Scientist: The target is translation initiation factor IF-1, a small protein that helps bacteria start protein synthesis. What is the site like?

Colleague: It is a stretch of beta strands and adjoining loops, mixing hydrophobic side chains with acidic and basic ones. The complexes here are modelled, and every binding outcome is a prediction from them, not a measurement.

Scientist: The target sequence is: MAKQDMIELDGVVVDTLPNAAFKVKLENGHEILAHVSGKIRMHHIRILPGDRVTVEISPYDLTRGRITFRRK

The starting binder is an antibody Fv: VH: QVQLVQSGAEMKKPGSSVKVSCKASGGTLSIFRIDWVRQAPGQGLEWMGGIIPLFDDIKYAEKFQGRLTITADRATNTAYMELSSLRFEDTAIYYCARMIVFRVRNHDDDYWGQGTLVTVSS VL: DIVMTQSPLSLPVTPGEPASISCRSNQSEAPNGLRPKRNWYLQRPGQSPQVLIYFDSNRAPGVPDRFSGSGSGTDFTLKISRVEAEDVGVYYCMQYLETLITFGPGTKVDIK

Predicted complex (target, then binder):
Amino acid sequence: MAKQDMIELDGVVVDTLPNAAFKVKLENGHEILAHVSGKIRMHHIRILPGDRVTVEISPYDLTRGRITFRRK
Amino acid sequence: QVQLVQSGAEMKKPGSSVKVSCKASGGTLSIFRIDWVRQAPGQGLEWMGGIIPLFDDIKYAEKFQGRLTITADRATNTAYMELSSLRFEDTAIYYCARMIVFRVRNHDDDYWGQGTLVTVSS
Amino acid sequence: DIVMTQSPLSLPVTPGEPASISCRSNQSEAPNGLRPKRNWYLQRPGQSPQVLIYFDSNRAPGVPDRFSGSGSGTDFTLKISRVEAEDVGVYYCMQYLETLITFGPGTKVDIK
């Protein structure tokens, strides 16, 4: 099984989108489409515009990310 | 083990340019942030700029904007800095570093090159 | 403009005694609401800098537990519970905020 290197960047949610997707402005200024992780969904954590989040990004698809953590 | 090896010392005249290389072994640079930090004789650390090669995401300290160019070559696993219009006060040791400023899963350490002395004198 | 200060700038120590280095930033939050990440570095004589503490309080691999970091708001602190002779060198605080890095001026730690 190959090791998968995932990049974790912080960002701020700028908008909510259909199908539980979010537009996130990352700390480097890039905007990315992100979905919540299964952990976020399982704990019913609500993501709103303005929330500070950590986004996990695959080096193989820089256009999409996964929200893994919400900071208050 | 990751190791960052920099190009050798340079003697330069005012007004010229210098290009310093930083080659990584034991791991890729491409998904990490690579920063350039200099240290003038007897002085502290001064951040110059950095790059995340995968994103081609380049940032410069305001002081160096316009004179500093940072690049990376993913094929050779090498980062570069080029500082133009050199002045006497640019005499310093120049470091490349992979600093911990965001997480890459399972990577919790930083690495610094050995430093490259650049001396600017007439 | 982000300004970082350290106190003290020179710290003579006696082995076995505790030591503390303070760092202050004039900015504790980016305009976008993101908070800074803060690291501590040690540069021993003739060596490249090395990280001791990252993200406020995490010890880097191989760093002894006598080193600890803490902070809130604009202030953050490195503590050494019992100074040892190999701890001499210059200590730098660092702030990463909105992709920009700022180092403090350094604190030179020497044995008395």

H: and L: mark its heavy and light chains, each numbered sequentially, and unprefixed residues are the target's. How does L:T99->M look for binding?

Colleague: Promising: predicted binding improves, and this variant becomes the baseline. Both side chains rest against N28 from CDR-L3, though flexible methionine may fit better. Elsewhere, H:D57 gains a hydrogen bond to H30 and H:R105 a salt bridge with E8, so the benefit could be indirect.

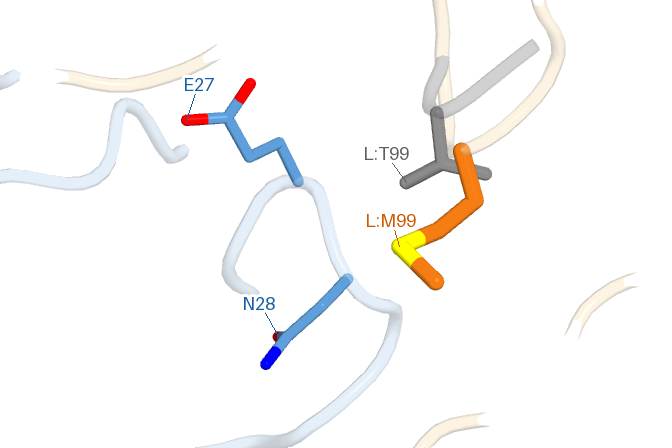
L:T99->M beside E27 and N28, with the old side chain gray, the new one orange and target residues blue. In every panel, a dashed line is a polar contact in that particular model; a bond that most other predictions lack is treated as absent in the text.

Scientist: H:L54->S with H:N106->Q: good idea or bad idea?

Colleague: Bad idea; predicted binding drops. H:L54 in CDR-H2 lies against P59 and L62, whereas serine only grazes L62. H:Q106 makes fuller contact with Q4. Losing hydrophobic cover is the likely cost, but the mutations aren't separated.

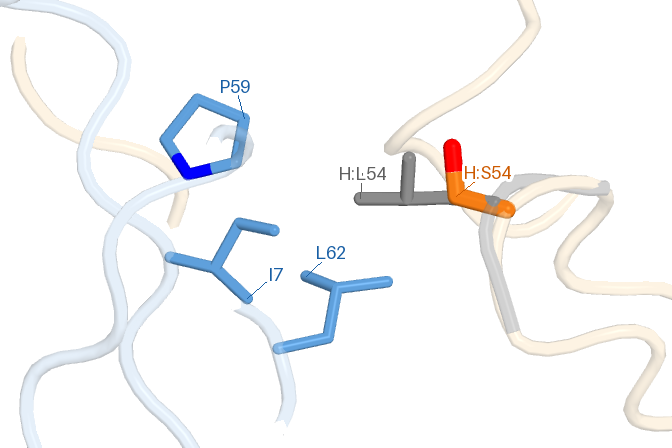
H:L54->S with I7, P59 and L62.

Scientist: Would H:D110->E be worth keeping?

Colleague: Not especially; computed binding barely changes, so the baseline stays. This CDR-H3 position keeps its charge, and neither side chain has a lasting contact with the target.

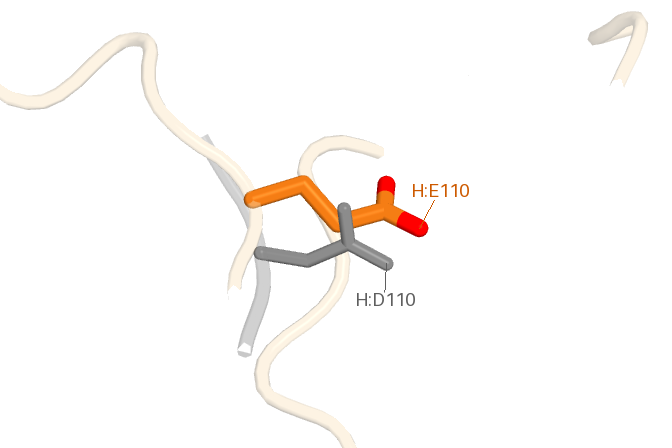
H:D110->E, with no target residue near enough to draw.

Scientist: What happens when the binder carries L:L34->R?

Colleague: Binding is predicted to deteriorate sharply. In CDR-L1, leucine lies across D10, G11, V12 and E27, and arginine retains only E27. Despite the acids nearby, this spot seems to need close packing that a long, charged side chain supplies poorly.

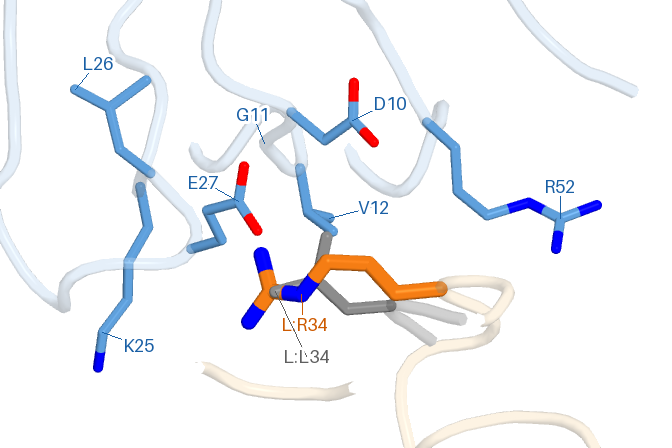
L:L34->R among D10, G11, V12, E27 and R52.

Scientist: How does L:N32->G look?

Colleague: Unremarkable, with predicted binding about the same, and it isn't kept. Asparagine and glycine both just brush V12, suggesting that the side chain contributes little here.

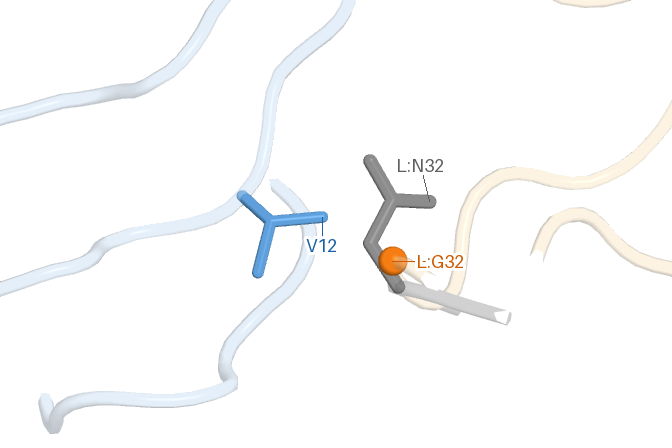
L:N32->G next to V12.

Scientist: H:F102->I, L:G33->E and L:L34->T together: good idea or bad?

Colleague: Neither, really. Modelled binding holds steady, and the baseline stands. H:I102 keeps L9 but loses I7, while L:T34 keeps D10, G11 and E27 but loses V12. The hydrogen bond from L:33 to R52 uses the backbone and survives. New packing, including H:I31 on I7 and H:F55 on I57, may offset the losses.

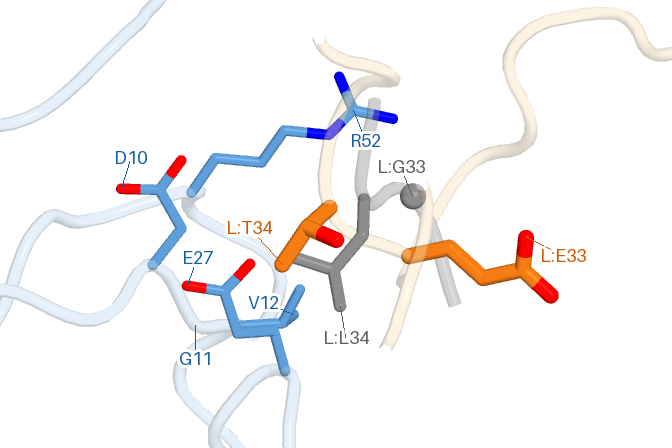
L:L34->T and L:G33->E with D10, G11, V12, E27 and R52.

Scientist: Would L:N32->D, L:G33->V and L:L34->Y be worth adopting as a set?

Colleague: No, predicted binding declines. L:V33 loses the backbone bond to R52, L:Y34 leaves leucine's patch for F69, and L:D32 skims R71 instead of V12. CDR-L1 appears displaced, perhaps by the added bulk, though no single mutation can be blamed.

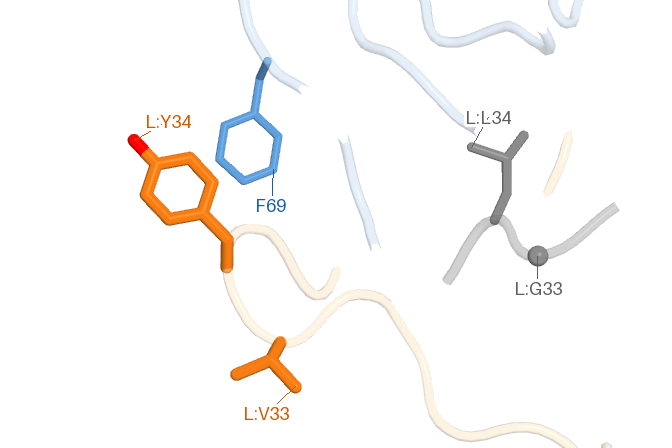
L:L34->Y and L:G33->V with F69, the old binder overlaid on the new pose.

Scientist: What happens with H:F55->T?

Colleague: Binding is expected to weaken. The phenylalanine ring in CDR-H2 contacts L9 and L62, while threonine hardly reaches L62. These leucines seem to need a large hydrophobic partner to shield them from water.

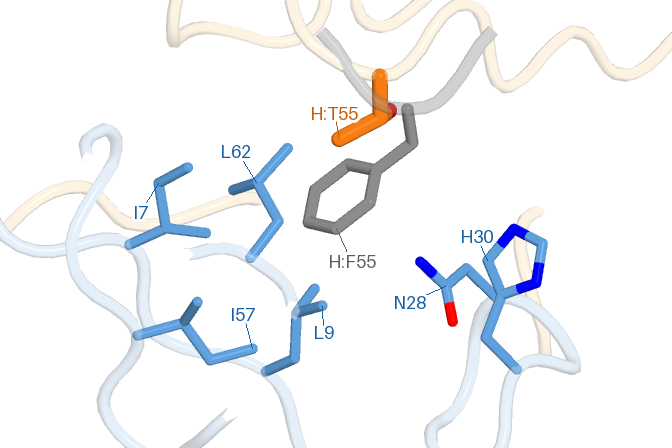
H:F55->T among I7, L9, N28, H30, I57 and L62.

Scientist: How does H:D57->Y look?

Colleague: Poor; computed binding deteriorates. Aspartate hydrogen-bonds to N28 and H30, whereas tyrosine merely leans on N28. This polar edge probably suits a short side chain with its hydrogen-bonding group close to the backbone.

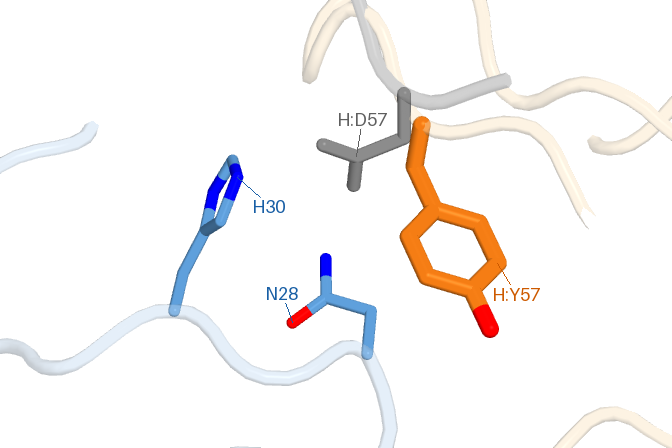
H:D57->Y beside N28 and H30.

Scientist: Is combining H:I31->M, L:R35->W and L:K37->I a good idea?

Colleague: A bad one; predicted binding drops steeply. In the baseline, H:I31 touches M1, D5 and P59, L:R35 lies against the similarly charged R52, and L:K37 forms salt bridges with D10 and E27. The variant can't be placed reliably on the target, so its contacts are unknown. Isoleucine cannot make those salt bridges, which is one plausible cause.

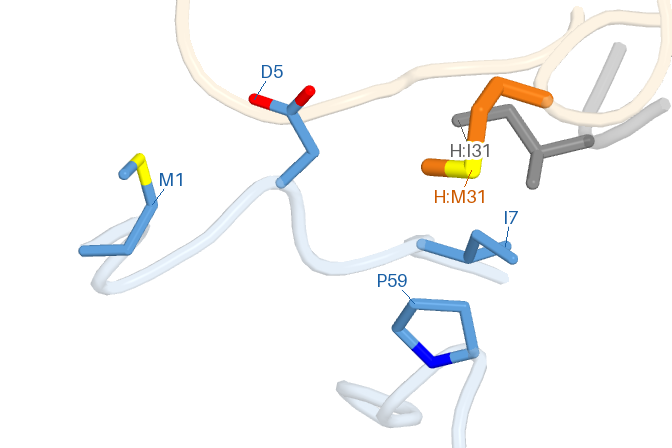
H:I31->M with M1, D5, I7 and P59.

Scientist: Would H:I58->T be worth keeping?

Colleague: Not especially; modelled binding barely moves, and it is left out. Although this position belongs to CDR-H2, neither residue engages the target consistently.

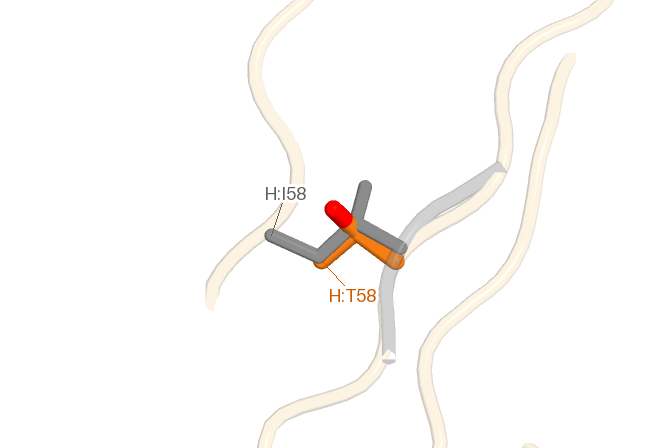
H:I58->T, with no target residue within drawing range.

Scientist: What happens when the binder carries H:I52->F and H:D57->T?

Colleague: Binding is predicted to improve, making this the baseline. H:I52 had no stable contact, but phenylalanine reaches L9, plausibly extending the hydrophobic cover. H:T57 gives up aspartate's hydrogen bonds and only brushes N28 and H30. Meanwhile, H:F55 gains contact with H30, and L:K37 loses its bridge to E27. This variant alone can't divide the credit.

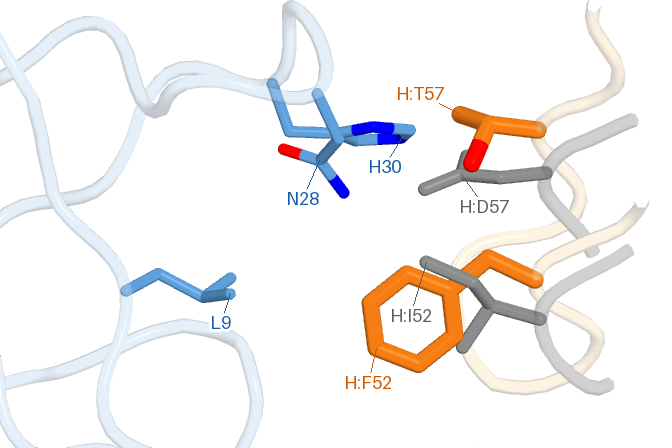
H:D57->T and H:I52->F with L9, N28 and H30.

Scientist: How do H:R103->T, H:R105->L and L:Y96->L look together?

Colleague: Very poor; predicted binding falls a long way. The CDR-H3 positions keep their packing and backbone-to-backbone bonds with E8 and M6, but H:L105 loses the salt bridge to E56. L:L96 loses tyrosine's hydrogen bond to E27, and L:K37 switches from D10 to E27. Backbone pairing apparently can't make up for lost side-chain bonds to the acids.

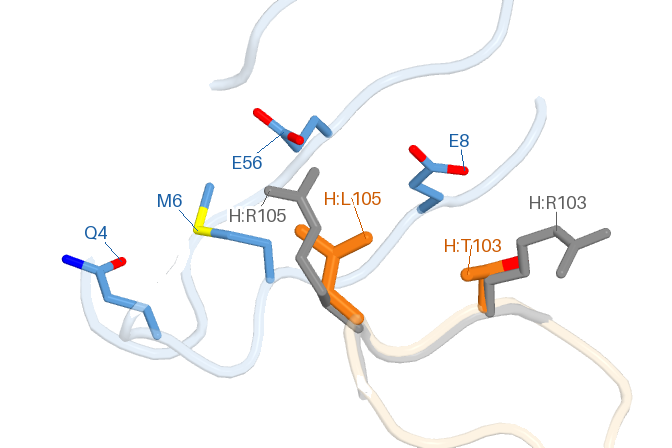
H:R105->L and H:R103->T with Q4, M6, E8 and E56.

Scientist: H:R103->N, L:K37->T and L:Y96->A: good idea or bad?

Colleague: Bad idea; computed affinity drops heavily. H:N103 keeps its contacts with E8 and even adds a hydrogen bond. However, L:T37 loses the salt bridge to D10, and L:A96 no longer reaches E27. The light-chain losses are plausible causes, as is removing positive charge near an acidic surface.

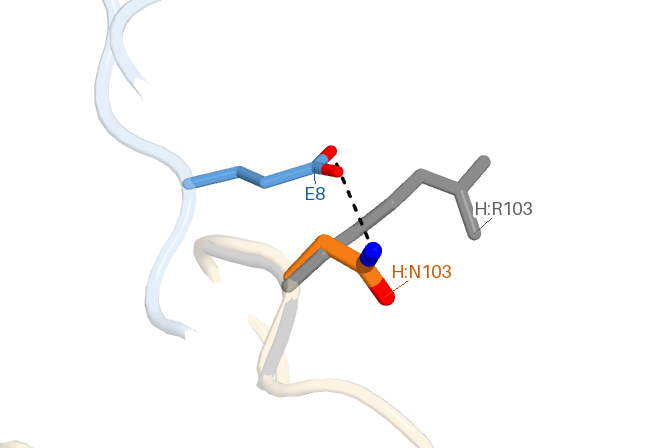
H:R103->N beside E8.

Scientist: If H:R33->E, H:I34->V and L:L100->I were adopted, would they be worth keeping?

Colleague: Yes, predicted binding improves, and all three join the baseline. None of these positions contacts the target steadily before or after, so direct contacts don't explain it. The loops may settle differently: H:I31 and H:F52 now meet I7, and H:T57 hydrogen-bonds to N28, although L:Y96 loses its bond to E27.

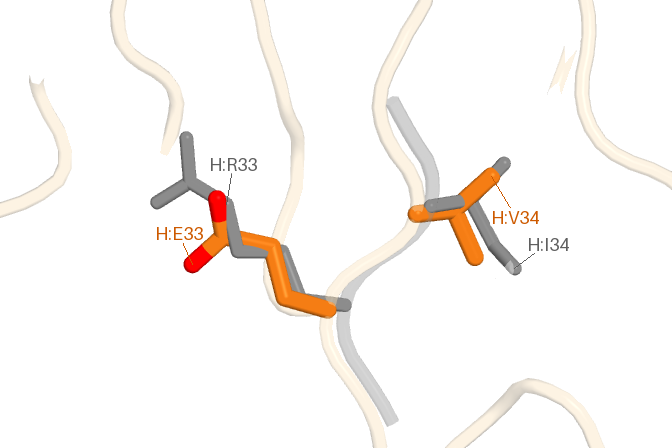
H:R33->E and H:I34->V, with no target residue close enough to show.

Scientist: What happens with H:T57->D?

Colleague: Binding is expected to deteriorate, so threonine stays. Aspartate bonds to both N28 and H30, where threonine bonds only to N28, so the extra contact doesn't explain the result. Partly burying a charge may cost more than the bond repays. CDR-L1 also shifts its contacts from R71 to R52, which could matter.

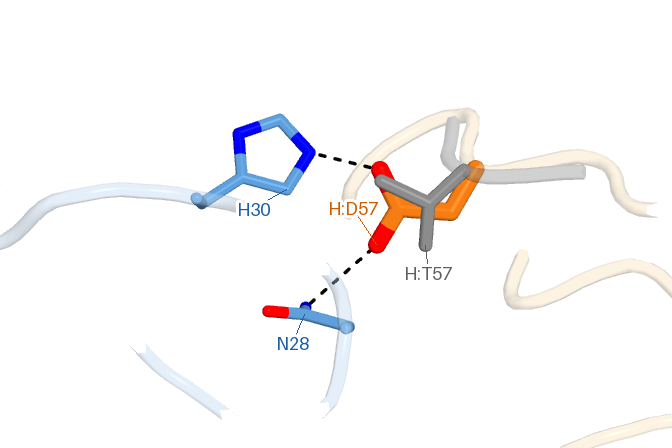
H:T57->D beside N28 and H30.

Scientist: Which design comes out best overall?

Colleague: The one carrying H:R33->E, H:I34->V, H:I52->F, H:D57->T, L:T99->M and L:L100->I. It is predicted to bind far better than the start, with a confidently modelled interface.

Its sequence is: VH: QVQLVQSGAEMKKPGSSVKVSCKASGGTLSIFEVDWVRQAPGQGLEWMGGIFPLFDTIKYAEKFQGRLTITADRATNTAYMELSSLRFEDTAIYYCARMIVFRVRNHDDDYWGQGTLVTVSS VL: DIVMTQSPLSLPVTPGEPASISCRSNQSEAPNGLRPKRNWYLQRPGQSPQVLIYFDSNRAPGVPDRFSGSGSGTDFTLKISRVEAEDVGVYYCMQYLEMIITFGPGTKVDIK

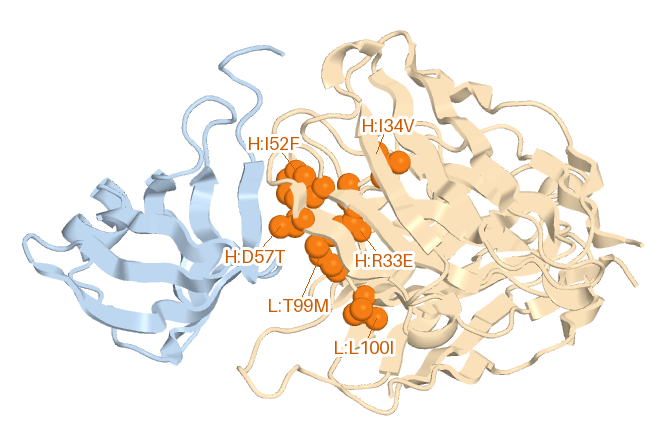
The whole final complex, with the target pale blue, the binder pale orange and side chains that differ from the start as orange spheres.

Scientist: So what does this target want from a binder?

Colleague: The predictions favor hydrophobic cover over I7, L9, I57, P59 and L62, supplied by aromatic H:F52, H:F55 and H:F102 and aliphatic H:I31 and H:L54. Beside N28, they prefer small, neutral threonine at H:57, and methionine over threonine at L:99.

They also favor CDR-H3 backbone pairing with M6 and E8, supported by positive side chains: H:R105 for E56, and L:K37 for D10 and E27. L:34 does well with leucine across D10 to V12, though threonine is tolerated in one combination.

The changes to avoid, by these predictions, are arginine at L:34, threonine at H:55, and tyrosine or aspartate at H:57. With less certainty, because the mutations come in groups, they also argue against shrinking H:L54, crowding L:33 and L:34 with bulky residues, and stripping away the side chains that partner the target's acids.